# Substitutions in a Minibinder Against Phosphoheptose Isomerase

The target, a phosphoheptose isomerase sequence from Bacillota: MNSVFQTNFEHLKEAVNTTTAAYTAPALECIEATKEALLCGNKILLCGNGGSASTASHITNDFVGHMANWNRKGYPAIALTADISVLTALTNDFGYDAVFSRQVETLGVKGDILWGFSTSGNSKNVILAVEACKKAGIKTVIFTCRSGGKLKDMADIWVPVNTDEPMLAEALHLFYIHSIAESIELELDPVR

The starting binder, 84 residues long: SVLLAEVRPMMTDEYLDQLEEFAAGLDERAAERQFDSAIRVVRRAIERARAQGDEEFAAELERFLALTKRRKAEFMERYRRAHQ

Co-folded model of the target and the binder:
Amino acid sequence: MNSVFQTNFEHLKEAVNTTTAAYTAPALECIEATKEALLCGNKILLCGNGGSASTASHITNDFVGHMANWNRKGYPAIALTADISVLTALTNDFGYDAVFSRQVETLGVKGDILWGFSTSGNSKNVILAVEACKKAGIKTVIFTCRSGGKLKDMADIWVPVNTDEPMLAEALHLFYIHSIAESIELELDPVR
Amino acid sequence: SVLLAEVRPMMTDEYLDQLEEFAAGLDERAAERQFDSAIRVVRRAIERARAQGDEEFAAELERFLALTKRRKAEFMERYRRAHQ
Repeated sequence: MNSVFQTNFEHLKEAVNTTTAAYTAPALECIEATKEALLCGNKILLCGNGGSASTASHITNDFVGHMANWNRKGYPAIALTADISVLTALTNDFGYDAVFSRQVETLGVKGDILWGFSTSGNSKNVILAVEACKKAGIKTVIFTCRSGGKLKDMADIWVPVNTDEPMLAEALHLFYIHSIAESIELELDPVR
Repeated sequence: SVLLAEVRPMMTDEYLDQLEEFAAGLDERAAERQFDSAIRVVRRAIERARAQGDEEFAAELERFLALTKRRKAEFMERYRRAHQ
């Protein structure tokens, strides 16, 4: 098979078909930790680069808005990828490595939870955000490829997906965060 | 409960075999943390089952927790021997 589509479909099918229940426990931990933060009046902070910045912004909308329950209140979430003035000023003044950690230091409070997206598991600005979360008493959930990079050892909750291909990992991350957010909504605000 | 519904299919030897296979591809610390993730989930499920008055399911979960801890200890011992 030499077509790009056929190759990528083959890789996607293999990744899904060989995803075992071993990948379930970290996702369940993410659901429970995020639900607990929200019940305590805390918020979700989200970060990532490139396609993972889009992932962070995407799920932020599903928290602040809704998924299945049109009548629920919004869940507090802030994508640290969203404020272009903040991003450009921090990059210009402190370097791109600091763009998420500085926002964690400024906006985060004890009991908050960070969702960080890094397919490689080695994104420096996500690593620094995790370090800032540790100092601030903010729990960290980090979504990566299967290998996890350095971040797999630093996160409170490490959520790998069953591929080491970055573009495929981004697709699987979207599937995971929709399922996680839907589960949280179902538990906090079931449709009756 | 979403937690209890999701945990029930995890309570198998097949799940633990799959967890060991996944962990075998990781470095030592990451492998240990994946077992600890499973352990934390089962502990939370025990608390949830008891809060709902389901003592029979809580007892099942306690037995699975003990099995998971034993499988972790045996796996980590094998892992360390293989990497001496």

The site has two main parts. One is a helical stretch where the target's nonpolar Ala21, Ala22, Ala25 and Leu28 lead into acidic Glu29, Glu32 and Glu36, with Glu187 nearby. The other surrounds its Trp158 and Pro160 with polar residues, including Arg146, Lys152 and Asn162. All structures and binding outcomes here are computed, not measured.

## Asp27 to Ala, Arg33 to Gly

The binder's loop residue Asp27 forms a salt bridge with target Lys152, while Arg33, in helix 3, hydrogen-bonds to the target backbone at Asp153 and Ala155. With both replaced, the modelled interaction gets much weaker. No reliable pose emerges, perhaps because polar anchors are gone or glycine loosens the helix.

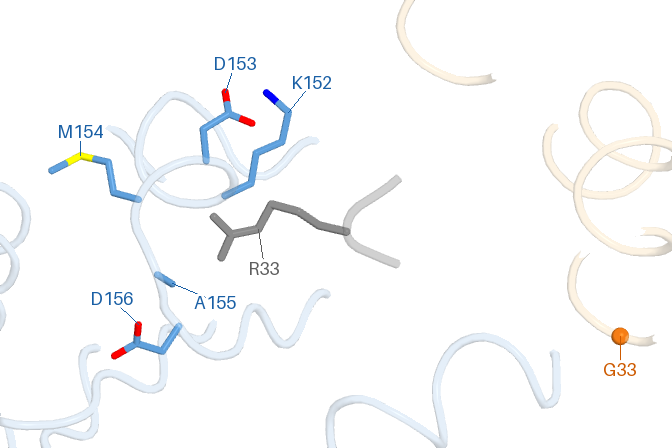
Arg33 to Gly, overlaid on the earlier pose near target residues Lys152 through Asp156, with the old side chain gray, the new residue orange and the target blue. In every panel, a dashed line is a polar contact in that particular model; the text counts only contacts that most of the models share.

## Ser1 to His, Asp27 to Trp

The binder's Ser1 only grazes target Glu187, whereas Asp27 pairs with target Lys152. This candidate's predicted interaction is far weaker, and its placement is uncertain. Tryptophan cannot supply the salt bridge, a plausible cause, though neither substitution is tested alone.

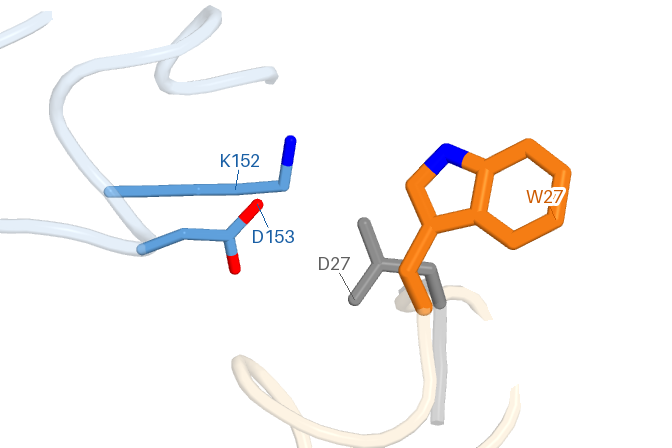
Asp27 to Trp beside target Lys152 and Asp153.

## Ser1 to Lys, Tyr15 to Val, Arg40 to His

Ser1 now changes alongside Tyr15, which lies against target Ala21 and Ala22, and Arg40, which pairs with target Glu29. The modelled interaction weakens sharply, leaving no dependable pose. Valine probably covers the alanines less well, and mostly neutral histidine is a poor partner for a carboxylate.

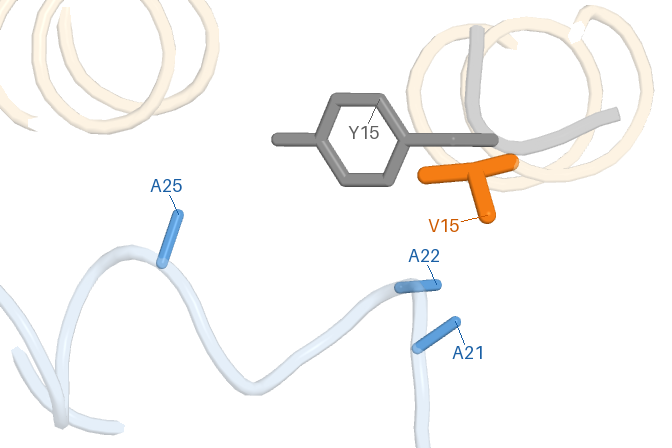
Tyr15 to Val near target Ala21, Ala22 and Ala25.

## Leu3 to Asp, Arg44 to Leu

Leu3, in the binder's first helix, rests on target Glu32, and Arg44 forms salt bridges with target Glu32 and Glu36. Predicted binding is much weaker. The binder cannot be placed with confidence, but adding an acid and removing a base likely suits this acidic patch poorly.

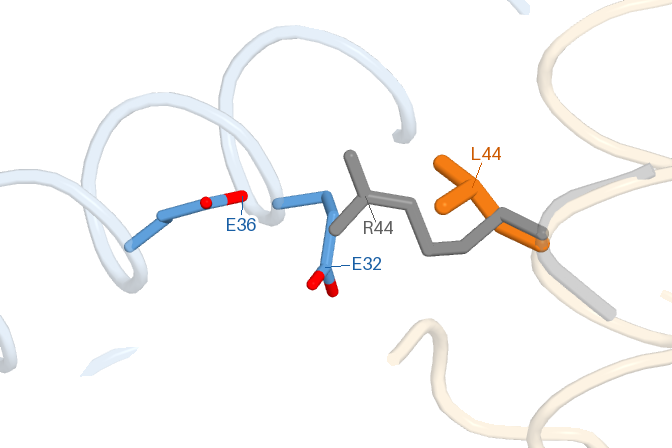
Arg44 to Leu beside target Glu32 and Glu36.

## Leu3 to Arg, Tyr15 to Phe, Arg44 to Met

The binder's Leu3 and Arg44 both meet target Glu32, while Tyr15 covers target Ala21 and Ala22. The result is a far weaker modelled interaction. Phe15 keeps the packing and Arg3 pairs with target Glu32, but Arg3 also approaches the target's positive Lys35. Met44 packs without salt bridges, and binder Val2 loses its hold on target Glu187. These costs apparently outweigh the new ion pair.

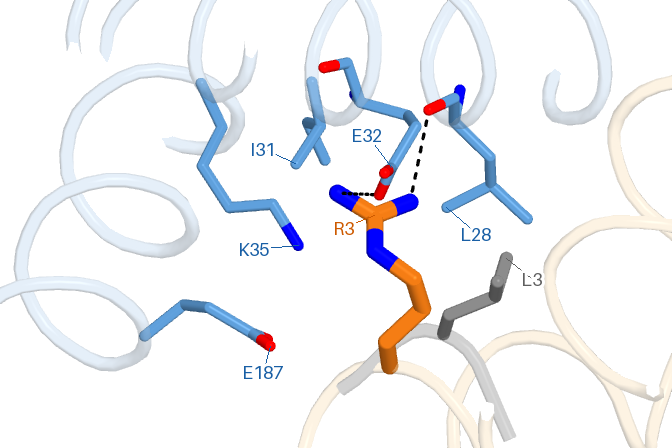
Leu3 to Arg among target Leu28, Glu32, Lys35 and Glu187.

## Val2 to Arg, Leu3 to Arg

Val2 touches target Leu186 and Glu187, making a backbone hydrogen bond to the latter, and Leu3 touches target Glu32. With two arginines, the computed interaction weakens greatly. Neither keeps a steady contact, and binder Arg44 stops packing against target Glu32, although Met10 gains target Ala25. Nearby acids do not seem enough to make positive charge useful here.

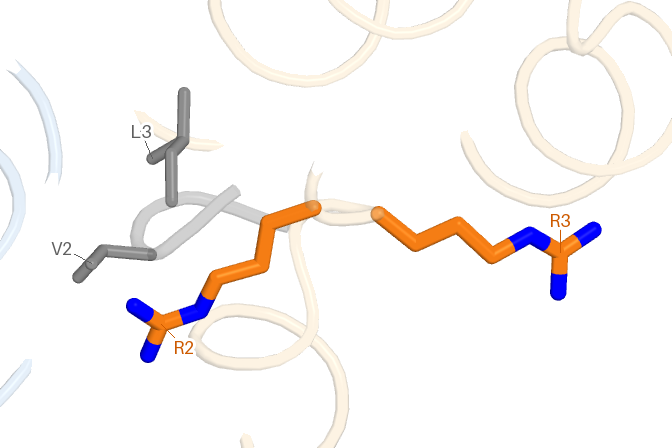
Val2 to Arg and Leu3 to Arg, with the old binder overlaid on the new pose and no target residue in drawing range.

## Gln34 to Glu, Thr68 to Val, Lys69 to Glu

Gln34 lies against target Trp158, while Thr68 and Lys69, in binder helix 4, have no lasting target contact. The modelled interaction becomes much weaker. Glu34 still touches the tryptophan, so contacts do not explain the loss. Extra negative charge against an acidic site may contribute.

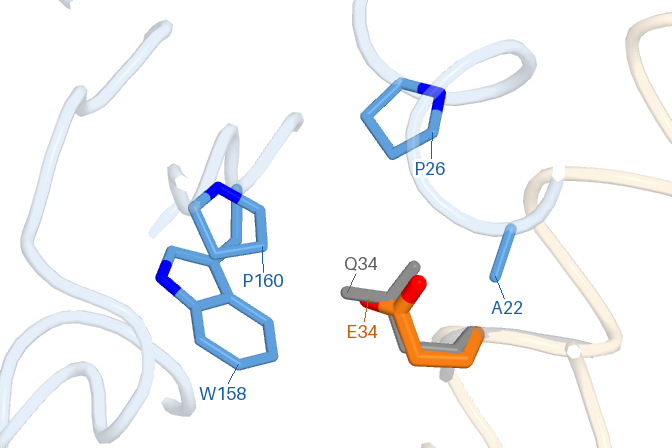
Gln34 to Glu near target Trp158 and Pro160.

## Glu6 to Leu, Glu14 to Asp, Ser37 to Arg

In the binder, Glu6 leans on target Leu28, Glu14 has no steady partner, and Ser37 hydrogen-bonds to target Glu29. Predicted binding falls steeply, with no trustworthy pose. Arginine may be too bulky for the serine's place, but its effect is not isolated.

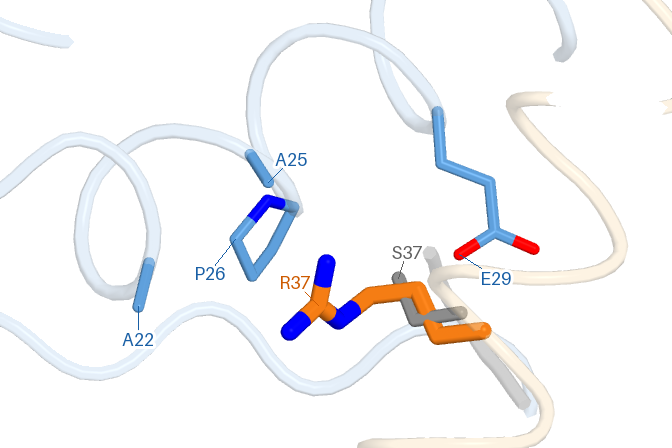
Ser37 to Arg near target Ala25, Pro26 and Glu29.

## Met10 to Val, Arg40 to His

Met10 brushes target Thr24, Ala25 and Leu28, and Arg40 forms its salt bridge with target Glu29. The interaction is much weaker in the model. Val10 remains peripheral, His40 hydrogen-bonds to the glutamate, and binder Arg44 loses its packing on target Glu32. A neutral hydrogen bond probably cannot replace the charged pair.

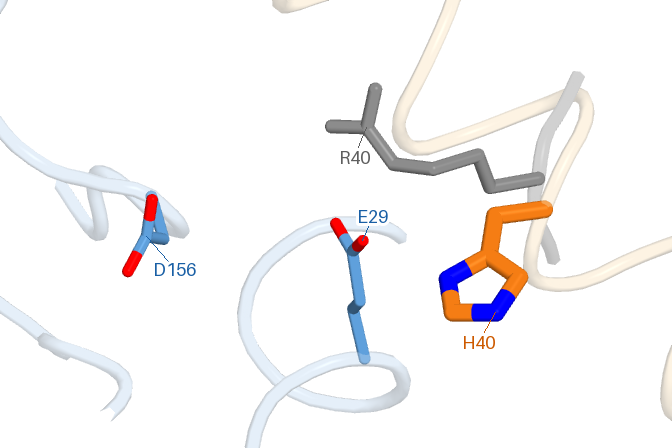
Arg40 to His with target Glu29 and Asp156.

## Gln18 to Tyr, Asp27 to Lys, Arg40 to Lys

Gln18, in binder helix 2, touches target Thr20 and hydrogen-bonds to the backbone of target Ala21. Asp27 and Arg40 pair with target Lys152 and Glu29, respectively. Changing all three makes the modelled interaction far weaker. Lys40 preserves its salt bridge, but Tyr18 loses the hydrogen bond and Lys27 disengages. Charge reversal is a likely culprit, consistent with the earlier Asp27 substitutions.

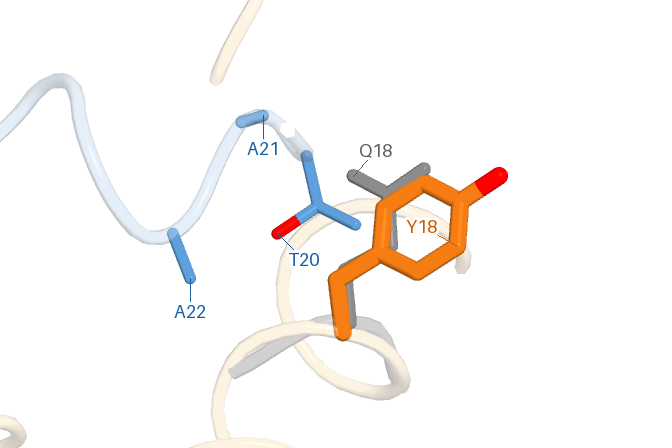
Gln18 to Tyr beside target Thr20, Ala21 and Ala22.

## Gln34 to Ser, Arg48 to Glu

Gln34 contacts target Trp158, and Arg48 pairs with target Glu32 and Glu187 while sitting near target Lys35. Predicted binding is about unchanged, and the starting binder remains the best design so far. Ser34 leaves the tryptophan and Glu48 faces like charges, suggesting that neither original side chain is essential.

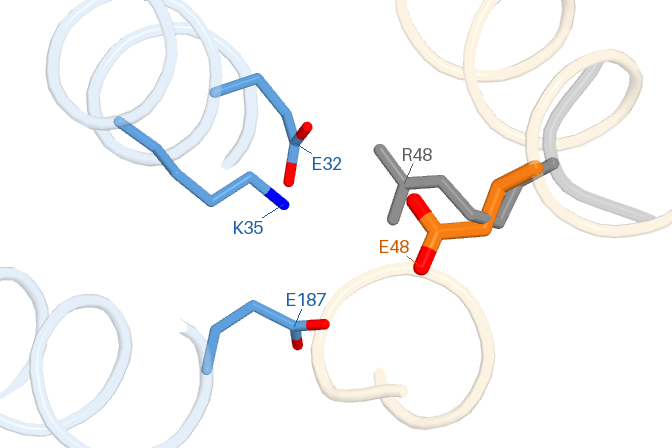
Arg48 to Glu among target Glu32, Lys35 and Glu187.

## Phe22 to Val, Gln34 to Thr

The binder's Phe22 nestles against target Ala22, Tyr23, Trp158 and Pro160, and Gln34 shares that tryptophan. The modelled interaction gets stronger, and both substitutions are carried forward.

The smaller residues touch the target only lightly, but their neighbours rearrange. Binder Leu26 moves from target Trp158 to Arg146, Ala30 gains target Trp158, and Arg33 gains target Lys152, although Gln18 loses its hydrogen bond. Reduced bulk may let this region settle differently, with neither substitution separately responsible as far as can be told.

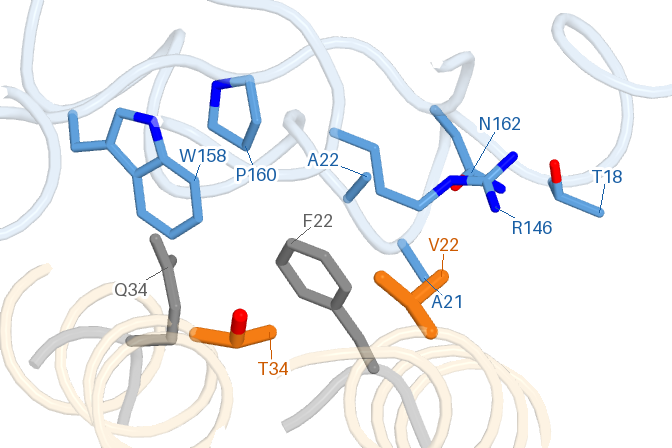
Phe22 to Val and Gln34 to Thr near target Ala22, Arg146, Trp158 and Pro160.

## Ala30 to Gly, Ala38 to Val

In binder helix 3, Ala30 sits against target Lys152 and Trp158, and Ala38 skims target Ala25. This candidate strengthens the predicted interaction and becomes the best design so far. Gly30 and Val38 make only faint contact with the same partners, so the reason is unclear.

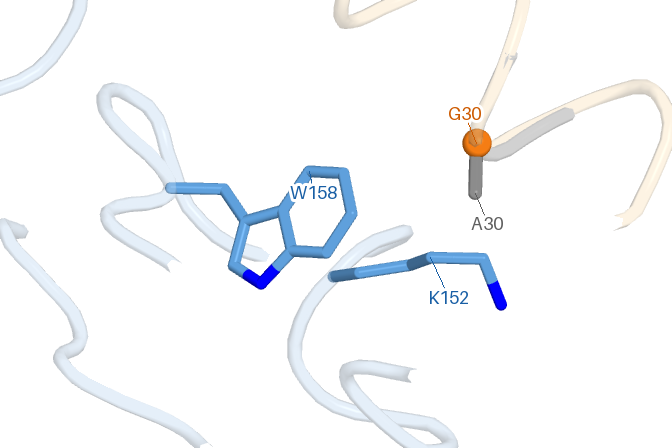
Ala30 to Gly beside target Lys152 and Trp158.

## Leu26 to Tyr, Arg44 to Lys

Leu26 rests on target Arg146, while Arg44 bridges target Glu32 and Glu36. The modelled interaction stays roughly level, and neither substitution is kept. Tyr26 adds a hydrogen bond to the backbone of target Arg146 and reaches target Trp158, whereas Lys44 retains only the Glu36 bridge. Gain and loss may cancel.

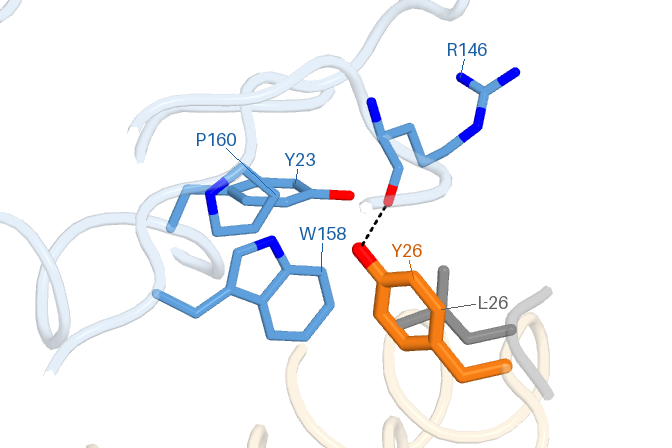
Leu26 to Tyr near target Arg146, Trp158 and Pro160.

## Glu6 to Val, Val22 to Phe, Gly25 to Gln

In the best design so far, Glu6 touches target Leu28, Val22 touches target Ala22 and Tyr23, and Gly25 has no stable contact. A stronger modelled interaction results, and all three substitutions are retained.

Gln25 hydrogen-bonds to target Arg146 and Asn162, and the restored Phe22 packs against both, plus target Ala22 and Pro160. Val6 keeps target Leu28, a natural partner for a nonpolar side chain, and binder Val2, Leu3 and Met10 gain packing. Binder Arg29 loses a salt bridge to target Asp153. Since candidates both removing and restoring Phe22 improve, its value may depend on its neighbours, or the accompanying substitutions may supply the gains.

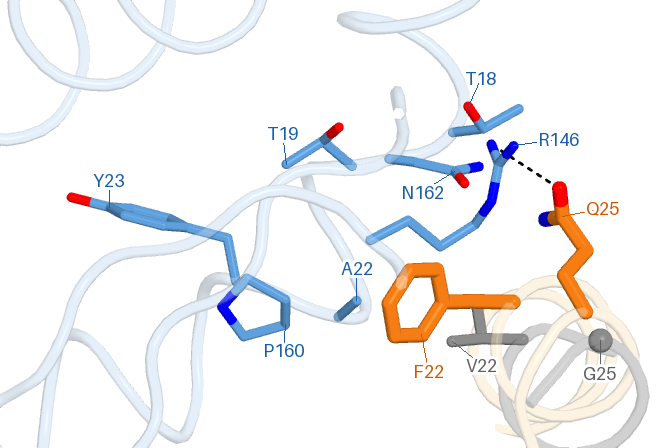
Val22 to Phe and Gly25 to Gln with target Ala22, Arg146, Pro160 and Asn162.

## Arg29 to Ser, Arg33 to Lys

Arg29 just reaches target Asp153. Arg33 hydrogen-bonds to the target backbone at Lys152, Ala155 and Asp156 and lies against target Trp158. Computed binding hardly changes, so the pair is not adopted. Lys33 keeps packing but loses the hydrogen bonds, a loss possibly offset by Ser29 bonding to target Asp153.

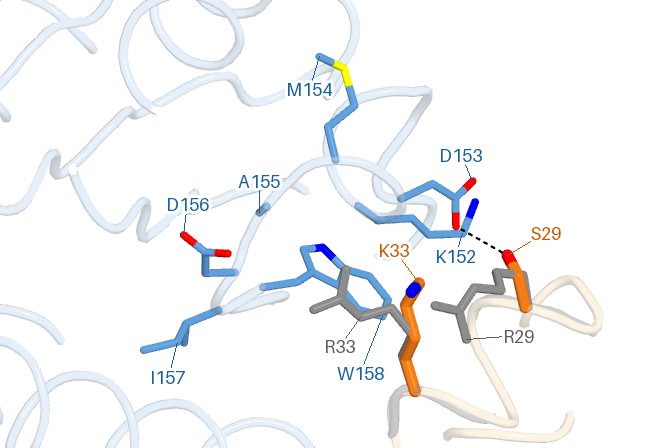
Arg29 to Ser and Arg33 to Lys along target residues Lys152 through Trp158.

## The resulting design and the target's preferences

The best design overall: SVLLAVVRPMMTDEYLDQLEEFAAQLDERGAERTFDSVIRVVRRAIERARAQGDEEFAAELERFLALTKRRKAEFMERYRRAHQ

It carries Glu6 to Val, Gly25 to Gln, Ala30 to Gly, Gln34 to Thr and Ala38 to Val. Its pose is confidently predicted, and its modelled interaction is much stronger than the starting binder's.

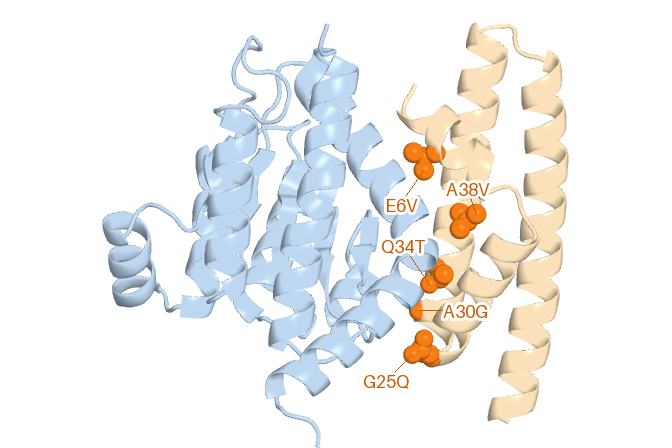
The final complex, with the target pale blue, the binder pale orange and side chains that differ from the start as orange spheres.

Along the target's helical stretch, the predictions favor nonpolar binder residues at positions 3, 6, 38 and 41 around target Ala25 and Leu28, flanked by Val2 against target Glu187 and Tyr15 over target Ala21. They also favor positive side chains at 40 and 44, facing target Glu29 and Glu32. Binder position 48 appears more tolerant.

Around target Trp158, they favor an acid at binder position 27 for target Lys152, a long basic residue at 33, and compact neutral residues at 30 and 34. A hydrogen-bonding residue at 25 and packing from 22 and 26 engage the target's Arg146 region. Because the substitutions come in groups, these preferences are inferences. On that basis, the predictions argue against removing the charges at 27, 40 or 44, charging positions 2 and 3, or crowding position 37.